# Reading a minibinder's interface with a Pseudomonas antitermination protein

The target was an antitermination protein from Pseudomonas: MYTQHNSFKNDFNFNFTTESFKFDSAECKALIADAIKIYDNPMLNYKKVFVSAPSLSMFATAAVELAKAGYSILESERAHAASLGNFAIRFVKPHSMQAEERKWIEESVQEQYVTKTEANAVAYKAKLKADLLAEEKAREAAKQAKAAADKDAKMQAEADKKFQALLEQEGIE

The starting design was a minibinder of 71 residues: SRAERRRERRQLPGYPEMIEHITRYVRNEIENSETRDFSEANIERNVRRELLNFSDEVDDDDVDEIVERLL

In silico complex, binder last:
């Protein structure tokens, strides 16, 4: 028997971004719905498995066995009759298998969503702490600069006072 | 005609969503690769591979559209 099933869990990939840093049930549900739309897309082959056999008799036998197991062939599906003895077509997976795969998609999207929202929360908290620290450092630097300026002004004023006192002592204007 | 078949294909249910899905899929694969090679040649190679994996046929017009979105 020369049938090989596609590895759905390795082949299915649904990528999304989120700005949320808290779990939002409505957003998660919408993302799951979007992923299921991709799984159900008639131009994609996620609901199908590629079946091939090296002879017509082996292929016919495989088709009978797969039909008994709940697989089917869409009339629109394109068959491949290879010039060198390979016969192939895609079969639609049984409804029970599709149900399991849809459940896996739902769980996968939810897990990714939790991971991404938690990562966003960590990043937000780290940035907030860094910003607050930078503000505190800037405030302290400004306070020290003002203190230095005030000290310099006082020293200048004292020098000016002594200078004028010397001018008066020597009778200079 | 070739133009007629192209127009009919783009009107099939799910065509825009398929194009968008493959575009996002390929972008993600290249971004997560070690080389992050966004050269046109590498983009085209990845797009053709994924179209063959996810669709029965590789249509050159679909390849060109997805490559353009990724450039």

The site centered on a target loop running from Asn41 to Tyr46. The binder's Arg9, Leu12, Tyr15 and Met18 gathered around Met43 of that loop, while the later part of its helix 2 reached a polar patch formed by the target's Asp11, Asn13 and Asn15. The binder's loop after helix 3 lay alongside the target's Asn45 and extended toward Arg90.

All structures and effects on binding here are computed predictions, not measurements. Each variant carried one mutation and was compared with the reference, meaning the best design up to that point.

## Helix 2 and the loop after helix 3

In simulations of the complex, the E17H variant was predicted to bind far less favorably than the reference. The binder's Glu17, on helix 2, had only grazed the target's Lys37, Ile38 and Asn41, yet with histidine there the binder could not be placed reliably. Losing a negative charge near Lys37 may have mattered, but such light contacts do not explain so large an effect.

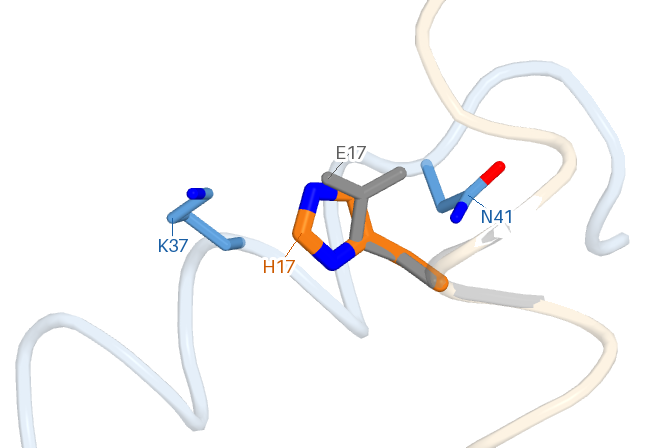
E17H overlaid on the reference pose, with the old side chain in gray, the new one in orange and the target's Lys37 and Asn41 in blue. The close-ups each come from a single predicted structure, whose polar contacts are dashed; some don't hold up in repeat predictions, and the text doesn't count them.

The complex bearing F54E was predicted to be about as tight as the reference. The binder's Phe54, in the loop after helix 3, had rested against the target's Leu44 and Tyr46 and shared a backbone hydrogen bond with Asn45. Glutamate lost Leu44 but kept the rest and added a hydrogen bond to Tyr46, which perhaps made for an even trade. Phenylalanine stayed.

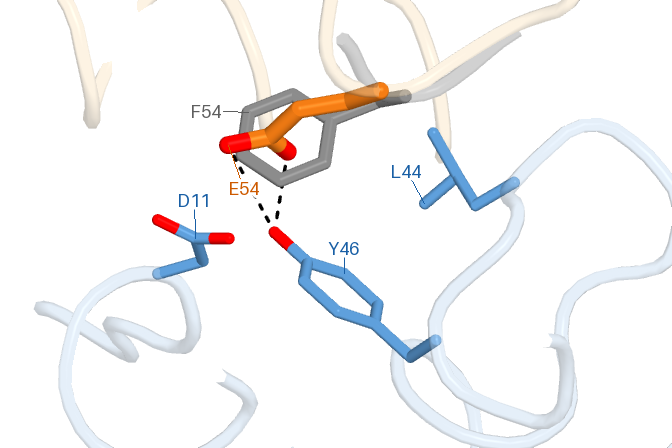
F54E beside the target's Asp11, Leu44 and Tyr46.

S55M greatly weakened the modelled interaction. The binder's Ser55, next along the same loop, had sat just within reach of the target's Met43, Leu44 and Asn45, and the methionine variant had no dependable binding arrangement. With the two backbones running so close, there was probably too little room for a long side chain.

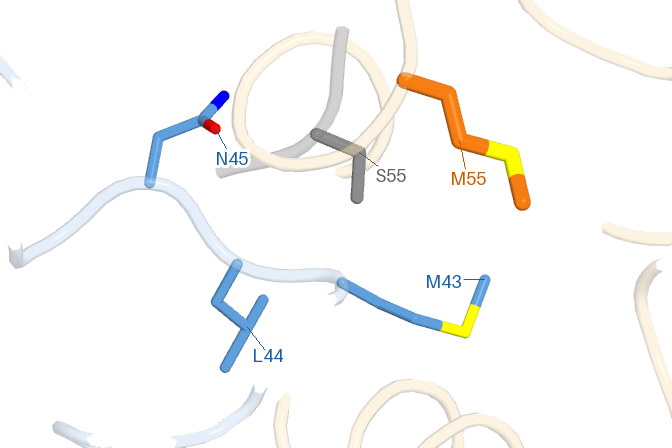
S55M overlaid on the reference pose, with the target's Met43, Leu44 and Asn45.

## Along helix 2

The N28F variant was computed to bind about as favorably as the reference. The binder's Asn28 had both leaned on the target's Asn15 and hydrogen-bonded to it, whereas phenylalanine kept only the packing. Either the bond was worth little or the larger ring made up for it, and the mutation was not kept.

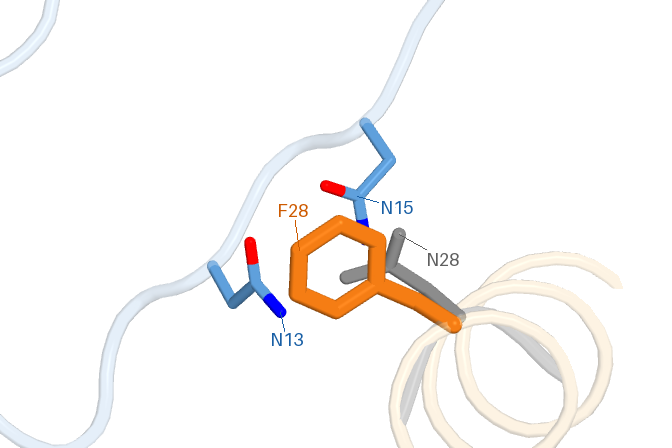
N28F near the target's Asn13 and Asn15.

With N32S, the predicted complex was essentially no tighter or looser. Neither asparagine nor serine made lasting contact with the target from this spot on the binder's helix 2, so exchanging one small polar group for another presumably had little to act on. The reference was unchanged.

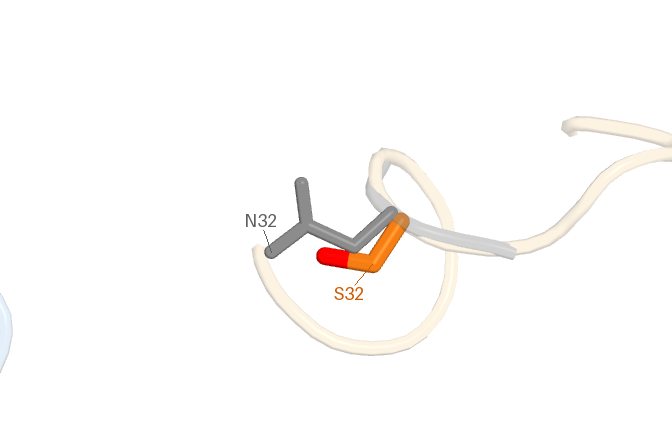
N32S, with no target residue close enough to be drawn.

M18H was predicted to weaken the interaction severely. The binder's Met18 had nestled against the target's Met43 and Leu44, and with histidine no convincing complex emerged. Methionine is flexible and nonpolar, well suited to such greasy neighbors. A rigid, polar ring likely matched neither their shape nor their chemistry.

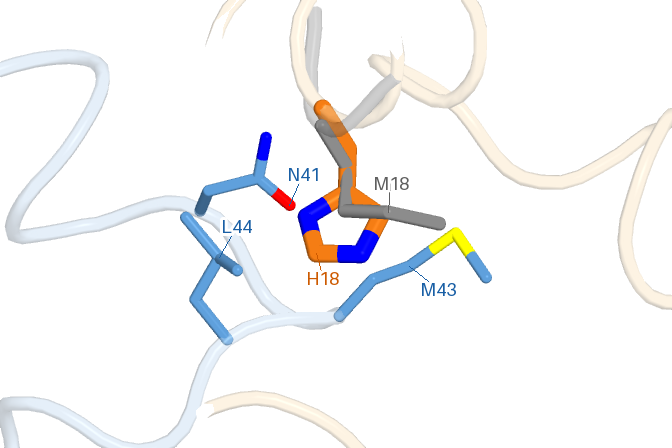
M18H overlaid on the reference pose, with the target's Asn41, Met43 and Leu44.

## Around the target's Arg90, Tyr46 and Asn45

In simulations, the D56H variant was predicted to bind about as well as the reference. The binder's loop residue Asp56 had lain against the target's Arg90 and formed a salt bridge with it, but it was also near the like-charged Glu77. Histidine merely brushed Asn45 and Arg90. An attraction and a repulsion may have disappeared together, or the side chain may have counted for little. Aspartate was retained.

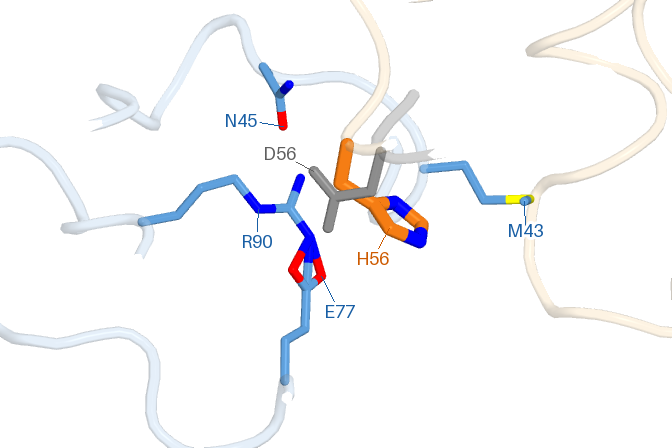
D56H among the target's Met43, Asn45, Glu77 and Arg90.

The complex bearing H21Y was expected to be far looser than the reference. From the middle of helix 2, the binder's His21 had touched the target's Ile38 and Leu44 and hydrogen-bonded to Tyr46. The tyrosine variant could not be positioned with any certainty. Although tyrosine can also pack and hydrogen-bond, its longer reach probably did not fit this space.

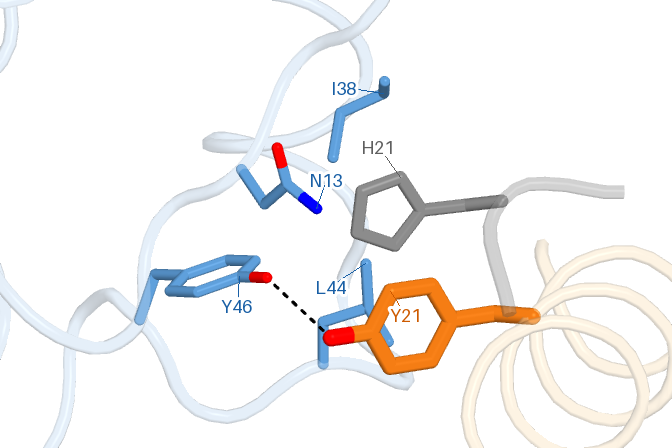
H21Y with the target's Asn13, Ile38, Leu44 and Tyr46.

S55A strengthened the predicted interaction and became the new reference. Where the binder's Ser55 had only skimmed the target's Met43, Leu44 and Asn45, Ala55 made a hydrogen bond from its backbone to Asn45. Read alongside S55M, this suggested a tight spot where a small side chain with no hydroxyl to satisfy let the main chain settle against the target.

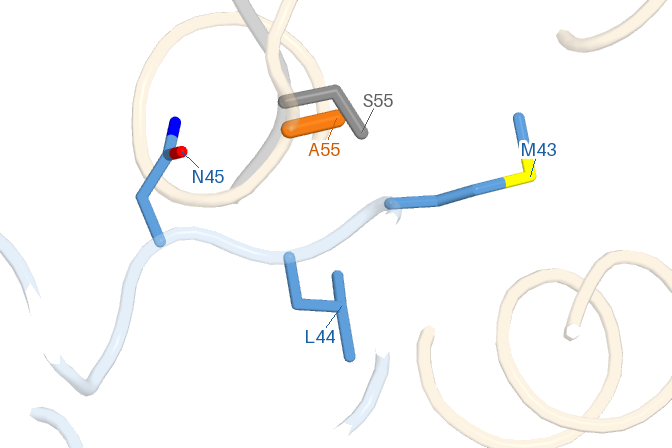
S55A beside the target's Met43, Leu44 and Asn45.

Built on that design, the F54V variant was predicted to bind more favorably and was carried forward. In the reference, the binder's Phe54 lay against the target's Asp11 and Tyr46. Valine kept the Tyr46 contact and the backbone pairing with Asn45.

Other contacts shifted too. The binder's Asp56 paired its backbone with that of the target's Met43, its Asn53 hydrogen-bonded to Asp11, and its His21 reached Asn13, while its Tyr25 lost a hydrogen bond to the backbone of Asp11. A compact, branched side chain may have seated the loop better than either phenylalanine or glutamate, although glutamate was tried only before Ala55 was in place.

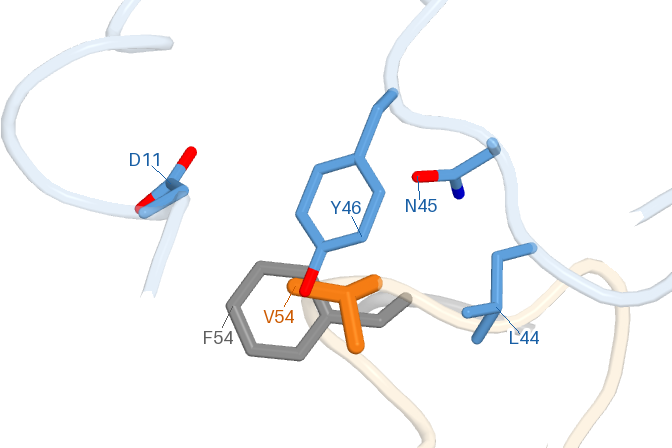
F54V with the target's Asp11, Leu44, Asn45 and Tyr46.

## The target's polar patch, Asp11 to Asn15

With N53K, the modelled complex was far looser than the reference. The binder's Asn53, on helix 3, had hydrogen-bonded to the target's Asp11, but lysine found no stable partner despite its complementary charge. The binder's Asp56 also lost its backbone hydrogen bonds to the target's Met43 and Arg90 and its salt bridge with Lys48.

A new hydrogen bond from the binder's His21 to the backbone of the target's Asn13 did not compensate, nor did contact between its Val54 and the target's Leu44. The mutation seems to have unsettled the neighboring binder loop.

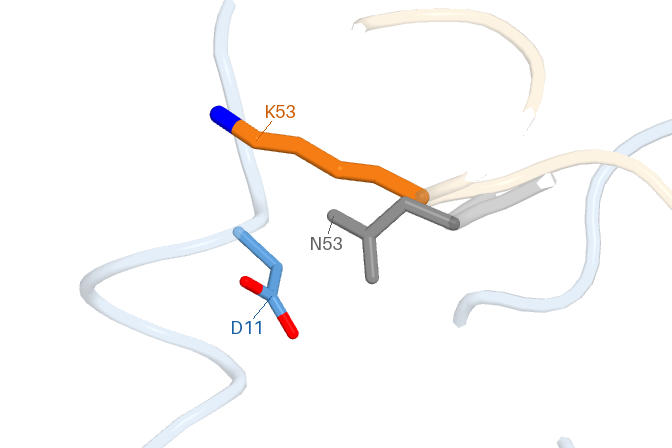
N53K near the target's Asp11.

Y25N strengthened the computed interaction and joined the reference. By this stage the binder's Tyr25, on helix 2, was simply resting on the target's Asn13. Asparagine preserved that contact and added hydrogen bonds to the backbone of Asn13 and to Asn15. A short amide, able to both donate and accept hydrogen bonds, plausibly suited this polar patch better than a bulky ring.

The binder's Asn28 also regained its bond to the target's Asn15, while its His21 let go of Asn13 and its Asn53 lost the bond to Asp11. That last loss suggested that the Asp11 bond alone did not account for the N53K result.

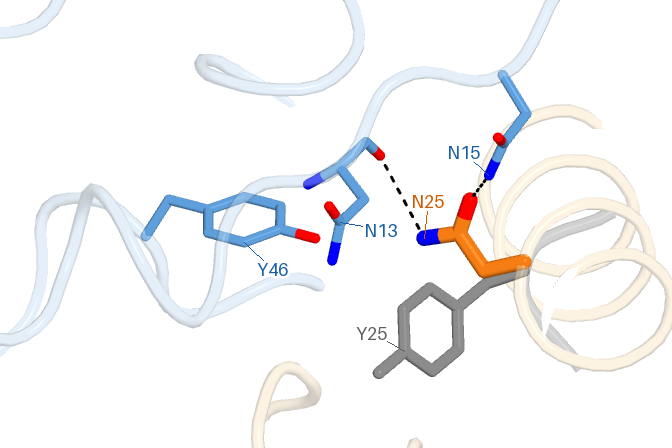
Y25N with the target's Asn13, Asn15 and Tyr46.

## The acidic loop residues and the middle of helix 2

The D56G variant was predicted to bind about as favorably as the reference. The binder's Asp56 looked well connected, touching the target's Met43 and Arg90, hydrogen-bonding to both through its backbone and forming a salt bridge with Lys48. Glycine made only glancing contact with Asn45 and Arg90. The contacts do not explain why this cost so little, but the result agreed with D56H that aspartate was dispensable. With no gain, the reference stood.

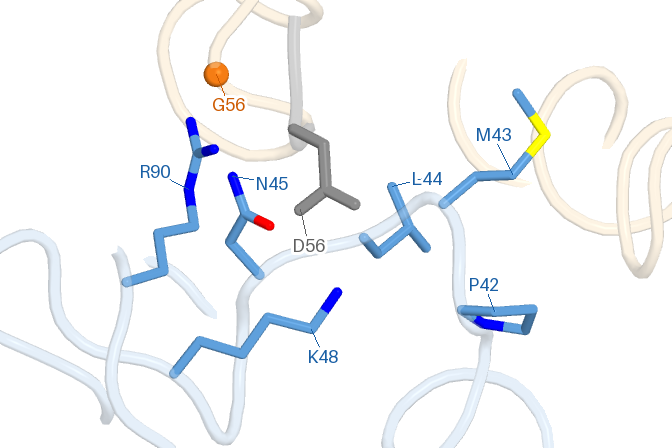
D56G with the target's Pro42 through Asn45, Lys48 and Arg90.

The complex bearing E57R was modelled as about equally tight, and the mutation was not adopted. The binder's Glu57 had formed a salt bridge with the target's Arg78 in the starting design, but it had no persistent contact in the current reference, and neither did arginine. The charge reversal was probably too far from the target to matter.

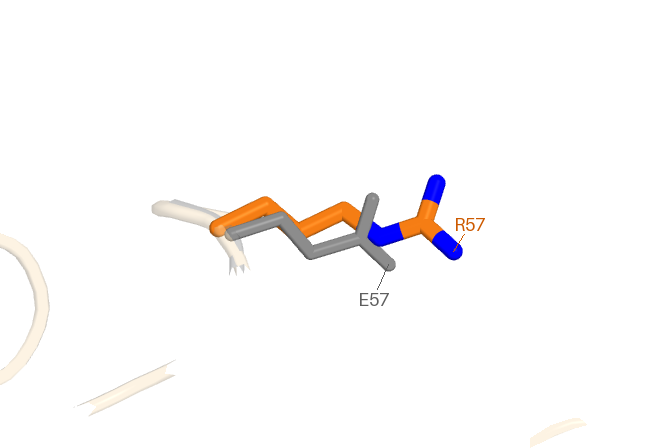
E57R, with no target residue near enough to be shown.

H21R sharply weakened the predicted interaction. The binder's His21 had still been pressed against the target's Ile38 and hydrogen-bonded to Tyr46, and arginine left no trustworthy placement for the binder. Like tyrosine, arginine is larger than histidine, so both results pointed to a space that suited a compact ring with a well-placed polar atom.

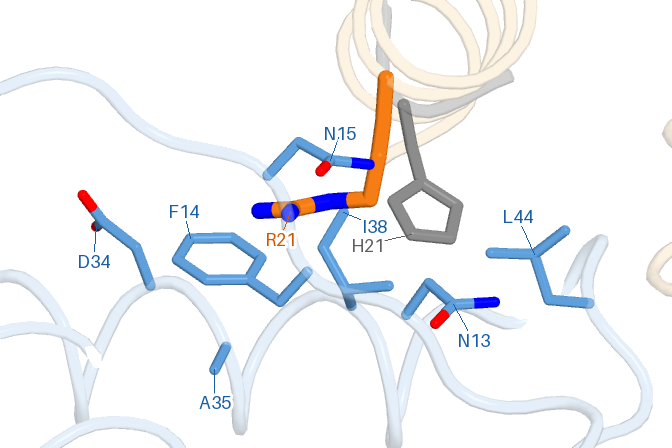
H21R overlaid on the reference pose, with target residues including Asn13, Asp34, Ile38 and Leu44.

## The whole interface

The best design combined S55A, F54V and Y25N. Its interface was predicted with confidence, and it was expected to bind far better than the starting design.

Its sequence was: SRAERRRERRQLPGYPEMIEHITRNVRNEIENSETRDFSEANIERNVRRELLNVADEVDDDDVDEIVERLL

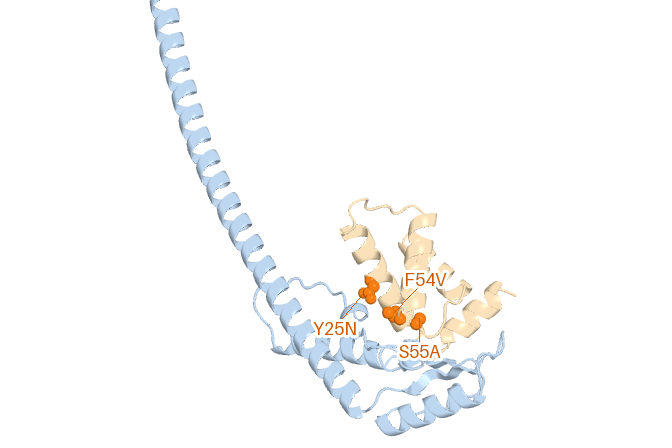
The final complex, with the target in pale blue, the binder in pale orange and the Y25N/F54V/S55A side chains as orange spheres.

The predictions favored a binder that covered the target's Met43 and Leu44 with nonpolar surface, using Leu12, Tyr15 and a flexible Met18, with His21 spanning the target's Ile38 and Tyr46. In the binder's loop, they favored compact nonpolar residues, Val54 and Ala55, whose backbones hydrogen-bonded to the target's Asn45. Against the target's Asn13 and Asn15, they preferred a short amide at binder position 25. Binder positions 28, 32, 56 and 57 tolerated the replacements tried, even where contacts were lost.

The changes to avoid, according to the predictions, were a polar ring at binder position 18, a larger side chain at 21 and a long one at 55. They also favored keeping the binder's Glu17 over histidine and Asn53 over lysine, although only one alternative was tried at each.